# A helical minibinder against a Gemmata phosphatase

## The target and its site

The target is a protein of the dual specificity protein phosphatase family from the bacterium Gemmata. The site considered here runs from a strand near its N terminus across several neighboring loops.

Target sequence: MAAPKEIVFMSQSRAEAYDPRPTDAIISITDRDKPPADLYRGWCAELRISFDDVNPIEFPVDPDEGLLEIQEEQIQQIATFVLSLPENCETVAVHCRFGQSRSAGVARAVCHHFGLYFPPDYDCFNNFVFTRVRDALRSKSGAELGAAPNPS

Starting design, a minibinder of 74 residues: QEDPSKSKRRRRLLKFRIRRFAAQVGDRDDPRFEFLLKLADDDADLEVVEQLFEKLADDYQASWYRRRRAEEQQ

Folding the sequences together gives this model.
Amino acid sequence: MAAPKEIVFMSQSRAEAYDPRPTDAIISITDRDKPPADLYRGWCAELRISFDDVNPIEFPVDPDEGLLEIQEEQIQQIATFVLSLPENCETVAVHCRFGQSRSAGVARAVCHHFGLYFPPDYDCFNNFVFTRVRDALRSKSGAELGAAPNPS
Amino acid sequence: QEDPSKSKRRRRLLKFRIRRFAAQVGDRDDPRFEFLLKLADDDADLEVVEQLFEKLADDYQASWYRRRRAEEQQ
């Protein structure tokens, strides 16, 4: 099985300016009320999902405010995408609007899964996204896990 | 979409993100962060503030990637 060799996270503007190699895959994260990112063609795989940068534990959201965190279906879409990458995939890019929270949370979970380097001192990532994607990757890979997740 | 409490929450969330990022990069004295926070408090269009923050975050991330690449060559 070919695992990616590199995971990068970036802003939407950088992702839209990125001219992909045929070995680059992308996970494109946009806000729920925004249009899709205008990406170049040529990515070896694309996943497009929309959810707001909300961690309901750190920043509780009244449902009437119209902001919604990542949902179970979207978590499973990310996990399935990452576990079914083309054999020639070398790099997975993840973007969100600002390239610092949602995309970093996904990138951290993917790095953890494949044993790839993620900066240990970077803590701006959305921990809700990280935890949910990490657990989904672990579960789908058949790895057995300990008890409840450690709250950061 | 023009719900006042949604706009107020979105504004608070953006300010929270700016403050977290400033702390993470260890350069909270950069005057661009205070400028963005003041702009988010005023009547400024949130889309404009978001675009300016996106550019600022990109500048810091580019520097971070250069340092990481240099360390890996060792």

The target strand spans Glu6 to Ser11, with Arg14 in a helix nearby. The loops include the target stretches Arg97 to Ser101 and Tyr117 to Cys124, and Asp53 and Glu65 add acidic groups. The binder meets this surface with helices 1 and 3.

Each trial applies edits to the best design so far and is compared with it. All structures and outcomes are computed predictions, and none has been checked by experiment.

## The central loop and its surroundings

In trial 1, introducing F53Y+E54I into helix 3 raises the predicted affinity. Binder Tyr53 keeps the phenylalanine's packing against target Phe98 and Gln100 and adds a hydrogen bond to Gln100. Binder Ile54 retains contact with Phe98 but gives up the glutamate's contacts with target Ser11, Ser13 and Arg97, including hydrogen bonds and a salt bridge. A nonpolar side chain may suit the neighboring aromatic ring better than a charge that must shed water, although the new hydroxyl could equally explain the gain. Both edits are carried forward.

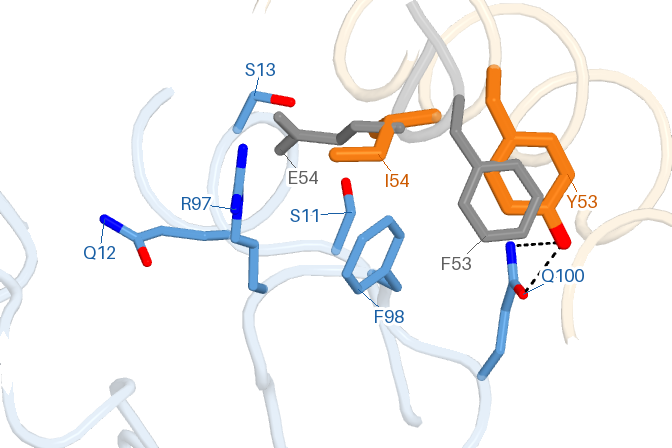
E54I and F53Y beside target Ser13, Arg97, Phe98 and Gln100, with old side chains in gray, new ones in orange and target residues in blue. These views use one predicted model apiece and draw its polar contacts as dashes; only those that persist from model to model count as bonds in the text.

In trial 2, the predicted effect of R10E+F16L+Q61I on binding is favorable. On helix 1, binder Arg10 lies near the like charges of target Lys34 and Arg97, and binder Phe16 rests on target Phe59; neither replacement makes a lasting contact. On helix 3, Ile61 keeps the packing against target Phe9 but loses the glutamine's hydrogen bond to the Gly99 backbone. Relief of charge repulsion is a plausible contributor, but the binder also shifts, and no edit is isolated. All three are retained.

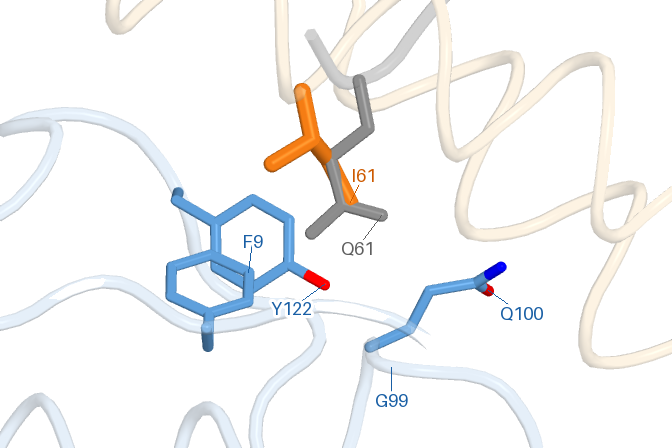
Q61I among target Phe9, Gly99, Gln100 and Tyr122.

For the binder carrying I54E+D58E+R68Q in trial 3, the modelled association is strongly disfavored relative to the best design so far. Binder Glu54 recovers its salt bridge to target Arg97. Binder Glu58 forms one with target Arg14 but loses the aspartate's hydrogen bond to the Ser11 backbone, and binder Gln68 only grazes target Tyr117, against which the arginine packs. The binder shifts, and its Tyr65 loses contact with target Ile7 and Val8. The added salt bridges apparently cannot offset a poorer fit along the strand, and the edits are dropped.

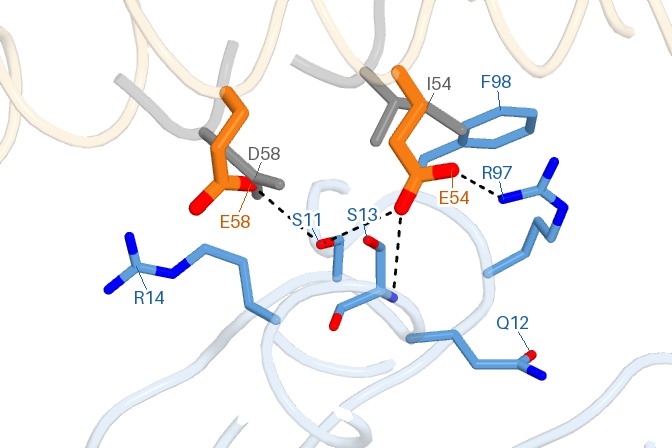
I54E and D58E near target Ser11, Arg14, Arg97 and Phe98.

## Helix 1 and the strand contacts

In trial 4, R9V+Q73L pushes predicted binding downward. Binder Arg9 only brushes target Glu65, whereas Val9 packs against both Glu65 and Leu67. Position 73, near the binder's C terminus, has no stable contact in either form. Meanwhile helix 3 loses hydrogen bonds to the backbone of target Ile7 and Ser11 and its Trp64 leaves target Pro119, which may outweigh the local gain. Neither edit is kept.

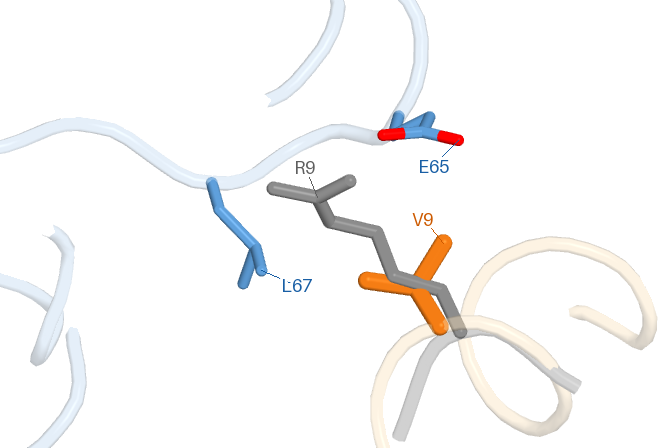
R9V with target Glu65 and Leu67, the old binder superposed on the new pose.

Variant F21Q+I54V, in trial 5, is predicted to lower affinity sharply. Binder Phe21, on helix 1, lies against target Gln100 and Tyr122, which glutamine scarcely touches. The smaller Val54 of the binder still meets target Phe98, but the neighboring binder Tyr53 loses its hydrogen bond to Gln100. Loss of the aromatic packing is a likely cause, though the valine may contribute. The variant is set aside.

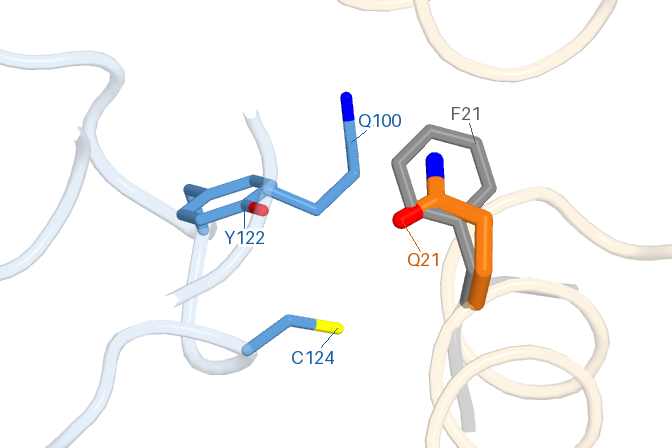
F21Q beside target Gln100, Tyr122 and Cys124.

What R9K+Y65M produces in trial 6 is much weaker predicted binding. Binder Lys9 turns a marginal contact with target Glu65 into a salt bridge. On helix 3, however, Tyr65 hydrogen-bonds to the backbone of target Ile7 and covers Val8, Phe9 and Tyr117, while methionine reaches only Phe9 and Pro119. A flexible chain seems a poor substitute for a broad ring with a polar tip, and the edits are discarded.

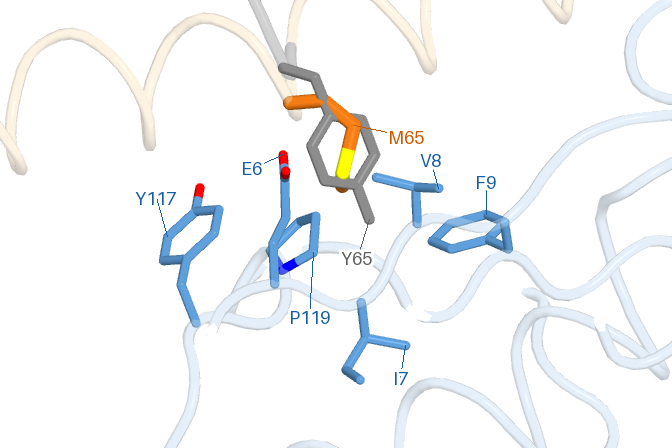
Y65M against target Glu6 to Phe9, Tyr117 and Pro119.

In trial 7, introducing L13Q+R68N raises the computed affinity. Neither leucine nor glutamine at binder position 13, on helix 1, holds a steady target contact, and binder Asn68 rests on target Tyr117 as the arginine does. A polar residue may suit an exposed position 13, but the contacts do not explain the gain. Both edits join the best design so far.

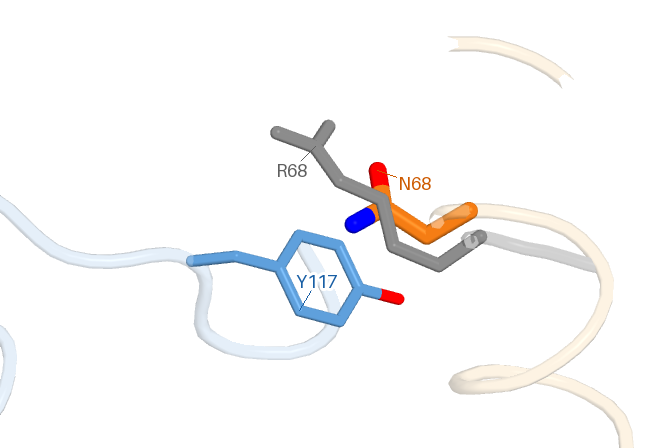
R68N next to target Tyr117.

## Around target Arg14 and Asp53

In trial 8, the predicted effect of I54Y+D58M is severely detrimental. Before the edits, binder Ile54 sits against target Phe98, while binder Asp58 touches target Arg14 and hydrogen-bonds to the side chain and backbone of Ser11. The variant cannot be placed reliably, so its contacts are unknown. Tyrosine may be too bulky here, and methionine cannot reproduce the hydrogen bonding of a carboxylate. Neither is adopted.

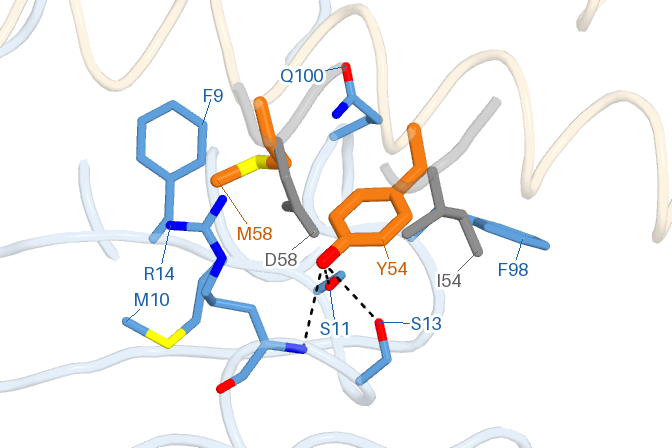
I54Y and D58M with target Ser11, Ser13, Arg14 and Phe98.

For the binder carrying S5K+A62V+E71P in trial 9, predicted association is far less favorable than for the best design so far. Binder positions 5 and 71 make no lasting target contact before or after, and Val62, like the alanine, only skims target Arg14. Elsewhere, binder Gln24 loses its packing on target Tyr122, and binder Asp58 its bond to the target Ser11 backbone. Proline interrupts helical hydrogen bonding and valine is a poorer helix former than alanine, so a disturbed helix 3 is a reasonable inference. The edits are dropped.

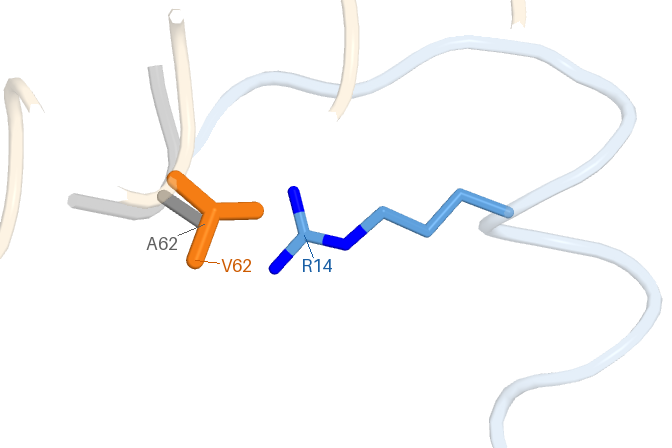
A62V near target Arg14.

In trial 10, E10K+R17L moves predicted binding downward. Binder Leu17 preserves the arginine's packing against target Phe98 but cannot form its salt bridge with Asp53. Binder Lys10, like the glutamate, has no steady partner, although it restores a positive charge where one earlier faced basic target residues. Either electrostatic change could be responsible, and neither is kept.

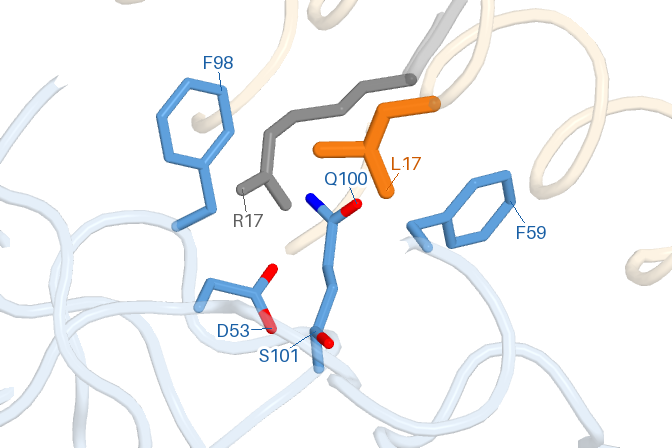
R17L among target Asp53, Phe59, Phe98 and Gln100.

## The target strand and the far end of helix 3

Variant S5K+Y65Q+Q73L, in trial 11, is computed to be affinity-lowering. Binder positions 5 and 73 remain without stable contacts. Binder Gln65 still touches target Val8 and Phe9 and bonds to the backbone of Phe9 instead of Ile7, but it loses the tyrosine's packing on Tyr117 and Pro119. This suggests that a hydrogen bond to the strand does not replace a ring spanning strand and loop. The variant is not retained.

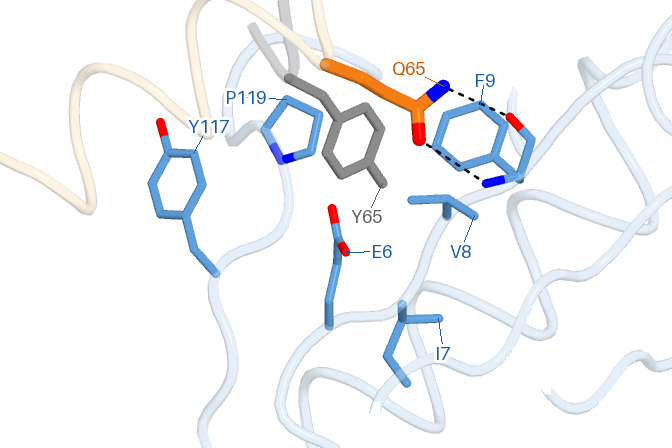
Y65Q with target Ile7, Val8, Phe9, Tyr117 and Pro119.

What R20K+Y65L yields in trial 12 is weaker modelled binding. Binder Lys20 stays against target Cys124 but lacks the arginine's hydrogen bond to the Asp123 backbone. Binder Leu65 keeps contact with target Val8 and Pro119 while losing Ile7, Phe9 and Tyr117. Each edit removes a bond to the target backbone, so the cost may be shared, and both are left behind.

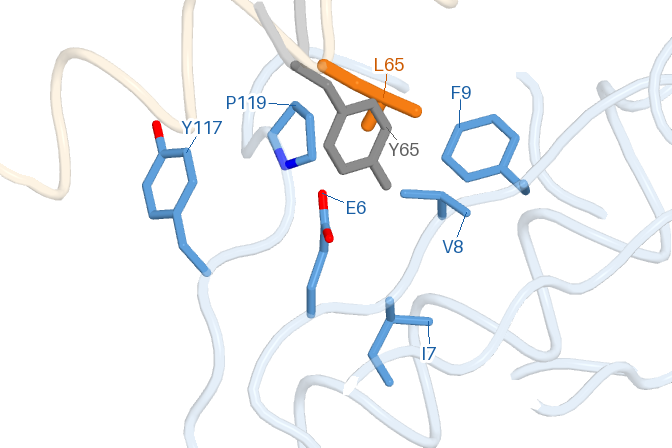
Y65L facing target Glu6 to Phe9, Tyr117 and Pro119.

In trial 13, introducing A62R+R69K lowers the expected affinity. Binder Lys69 maintains the arginine's salt bridge with target Glu6. Binder Arg62, however, presses against target Arg14, which the alanine hardly reaches. Repulsion between these positive charges is the likelier explanation, and the best design so far is unchanged.

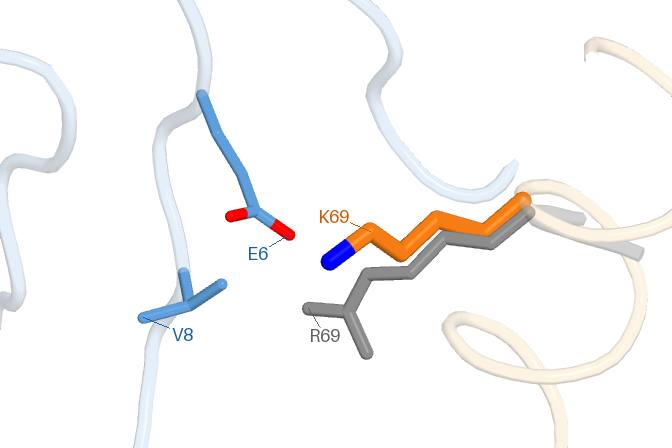
R69K beside target Glu6 and Val8.

In trial 14, the computed effect of D58E+N68D is strongly detrimental. Binder Glu58 still contacts target Arg14 and the Ser11 side chain but, as in trial 3, loses the bond to the Ser11 backbone. Binder Asp68 keeps the asparagine's contact with target Tyr117, while binder Tyr65 again loses its bond to target Ile7. The recurrence suggests that an extra methylene at position 58 misaligns helix 3 on the strand, although both trials also alter position 68. The edits are dropped.

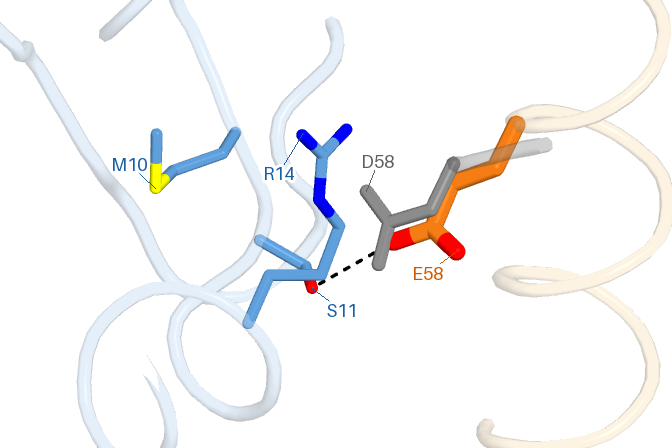
D58E with target Met10, Ser11 and Arg14.

## Contacts at target Gln100, Tyr117 and Tyr122

For the binder carrying F21L+Y65F in trial 15, association is predicted to be heavily disfavored. Binder Leu21 loses the ring's packing on target Tyr122 and merely brushes Gln100 and Cys124. Binder Phe65 remains on target Val8 and Phe9, but lacks the tyrosine's bond to Ile7 and its contacts with Tyr117 and Pro119. Hydrophobicity alone appears insufficient at one or both positions, and neither edit is kept.

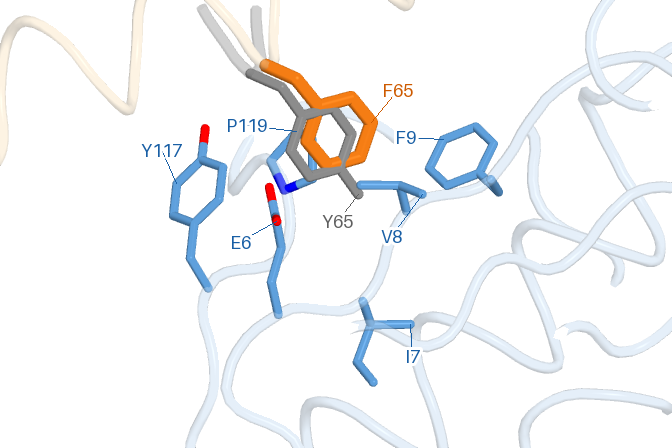
Y65F among target Ile7, Val8, Phe9, Tyr117 and Pro119.

In trial 16, F21E+R69Y pushes predicted binding steeply downward. No dependable arrangement of the complex emerges, so only the old contacts offer a guide. Glutamate puts a charge where binder Phe21 packs against target Gln100 and Tyr122, and tyrosine removes the charge that pairs binder Arg69 with target Glu6. Both could be costly, and the variant is discarded.

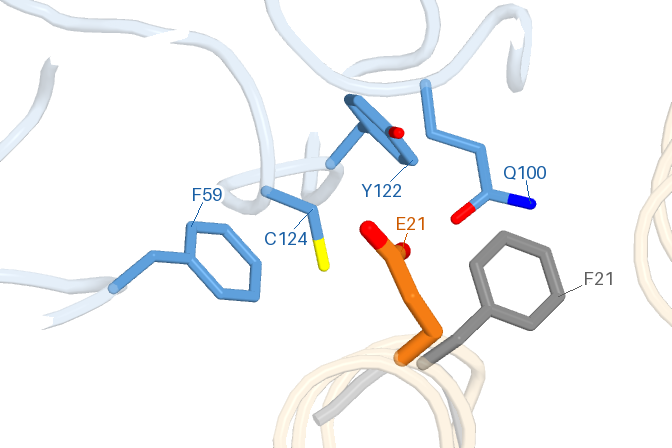
F21E with target Phe59, Gln100, Tyr122 and Cys124, the variant superposed on the earlier design's pose.

Variant Y53N+Y65K, in trial 17, is modelled as strongly affinity-lowering. Its position on the target is also uncertain. Asparagine is probably too short to reproduce the contacts of binder Tyr53 with target Phe98 and Gln100, and lysine lacks the flat surface that binder Tyr65 lays across the strand and loop. Both tyrosines stay.

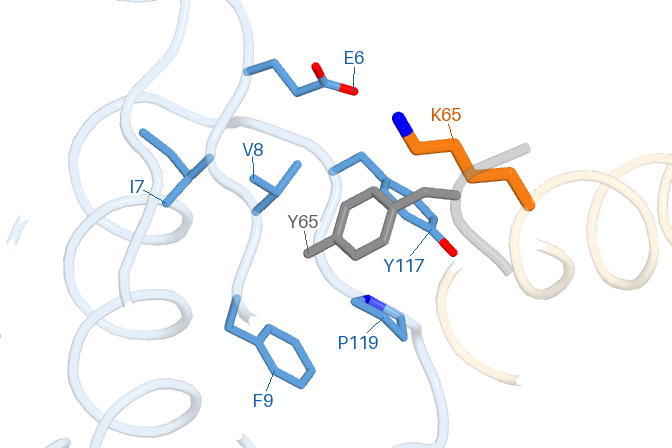
Y65K near target Glu6 to Phe9, Tyr117 and Pro119, the variant overlaid on the earlier design's pose.

What R20V+Q24W produces in trial 18 is far weaker predicted binding. Binder Val20 still touches target Cys124 but loses the arginine's bond to the Asp123 backbone. Binder Trp24 keeps contact with target Tyr122, while giving up Cys124 and the glutamine's bonds to the backbone of Asp121 and Asp123. This loop seems to reward well-placed polar groups more than added bulk, and the edits are not adopted.

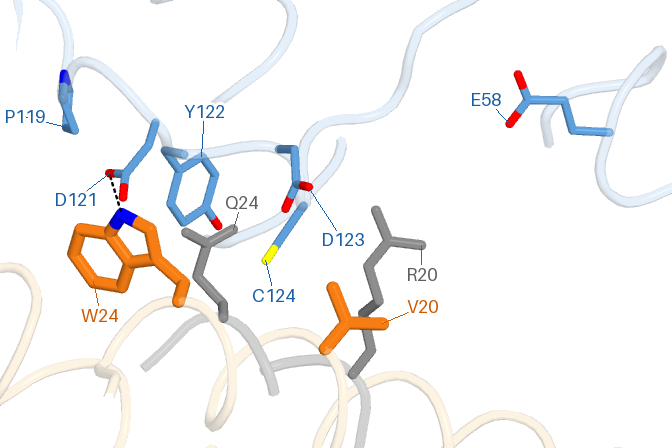
Q24W and R20V along target Asp121, Tyr122, Asp123 and Cys124.

## The interface as a whole

The overall best design comes from trial 7 and carries R10E+L13Q+F16L+F53Y+E54I+Q61I+R68N. It is predicted to bind far better than the starting design, and its interface is modelled with confidence.

Final sequence: QEDPSKSKRERRQLKLRIRRFAAQVGDRDDPRFEFLLKLADDDADLEVVEQLYIKLADDYIASWYRRNRAEEQQ

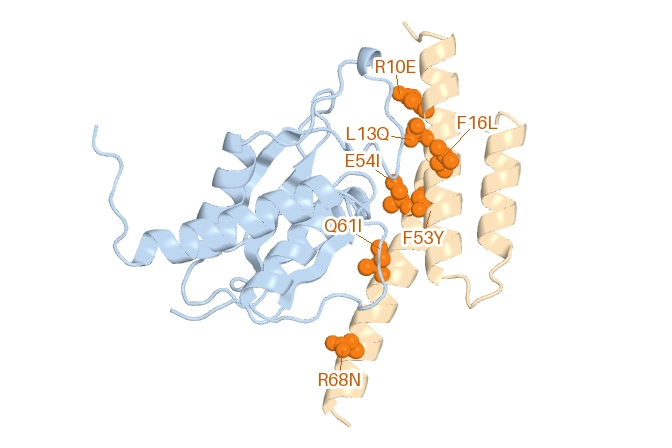
The final complex, with the target in pale blue, the binder in pale orange and side chains that differ from the start as orange spheres.

Because the edits come in groups, preferences at single positions remain inferences. On binder helix 1, the predictions favor an aromatic Phe21 against target Gln100 and Tyr122, the hydrogen-bond donors Arg20 and Gln24 facing the backbone of the target's Asp121 to Asp123 segment, and a basic Arg17 opposite target Asp53.

On binder helix 3, they favor tyrosines that both pack and hydrogen-bond, with Tyr53 at target Phe98 and Gln100, and Tyr65 across target Ile7 to Phe9, Tyr117 and Pro119. Isoleucines at binder positions 54 and 61 suit target Phe98 and Phe9, respectively. The binder's short Asp58 fits target Ser11, and a basic residue at binder position 69 complements target Glu6.

The predictions argue against positive charge at binder positions 10 and 62, longer side chains at 58, proline in helix 3, and replacing the aromatic residues at 21, 53 and 65. They also caution against buying a salt bridge or extra packing at the expense of the bonds that binder positions 20, 24, 58 and 65 make to the target backbone.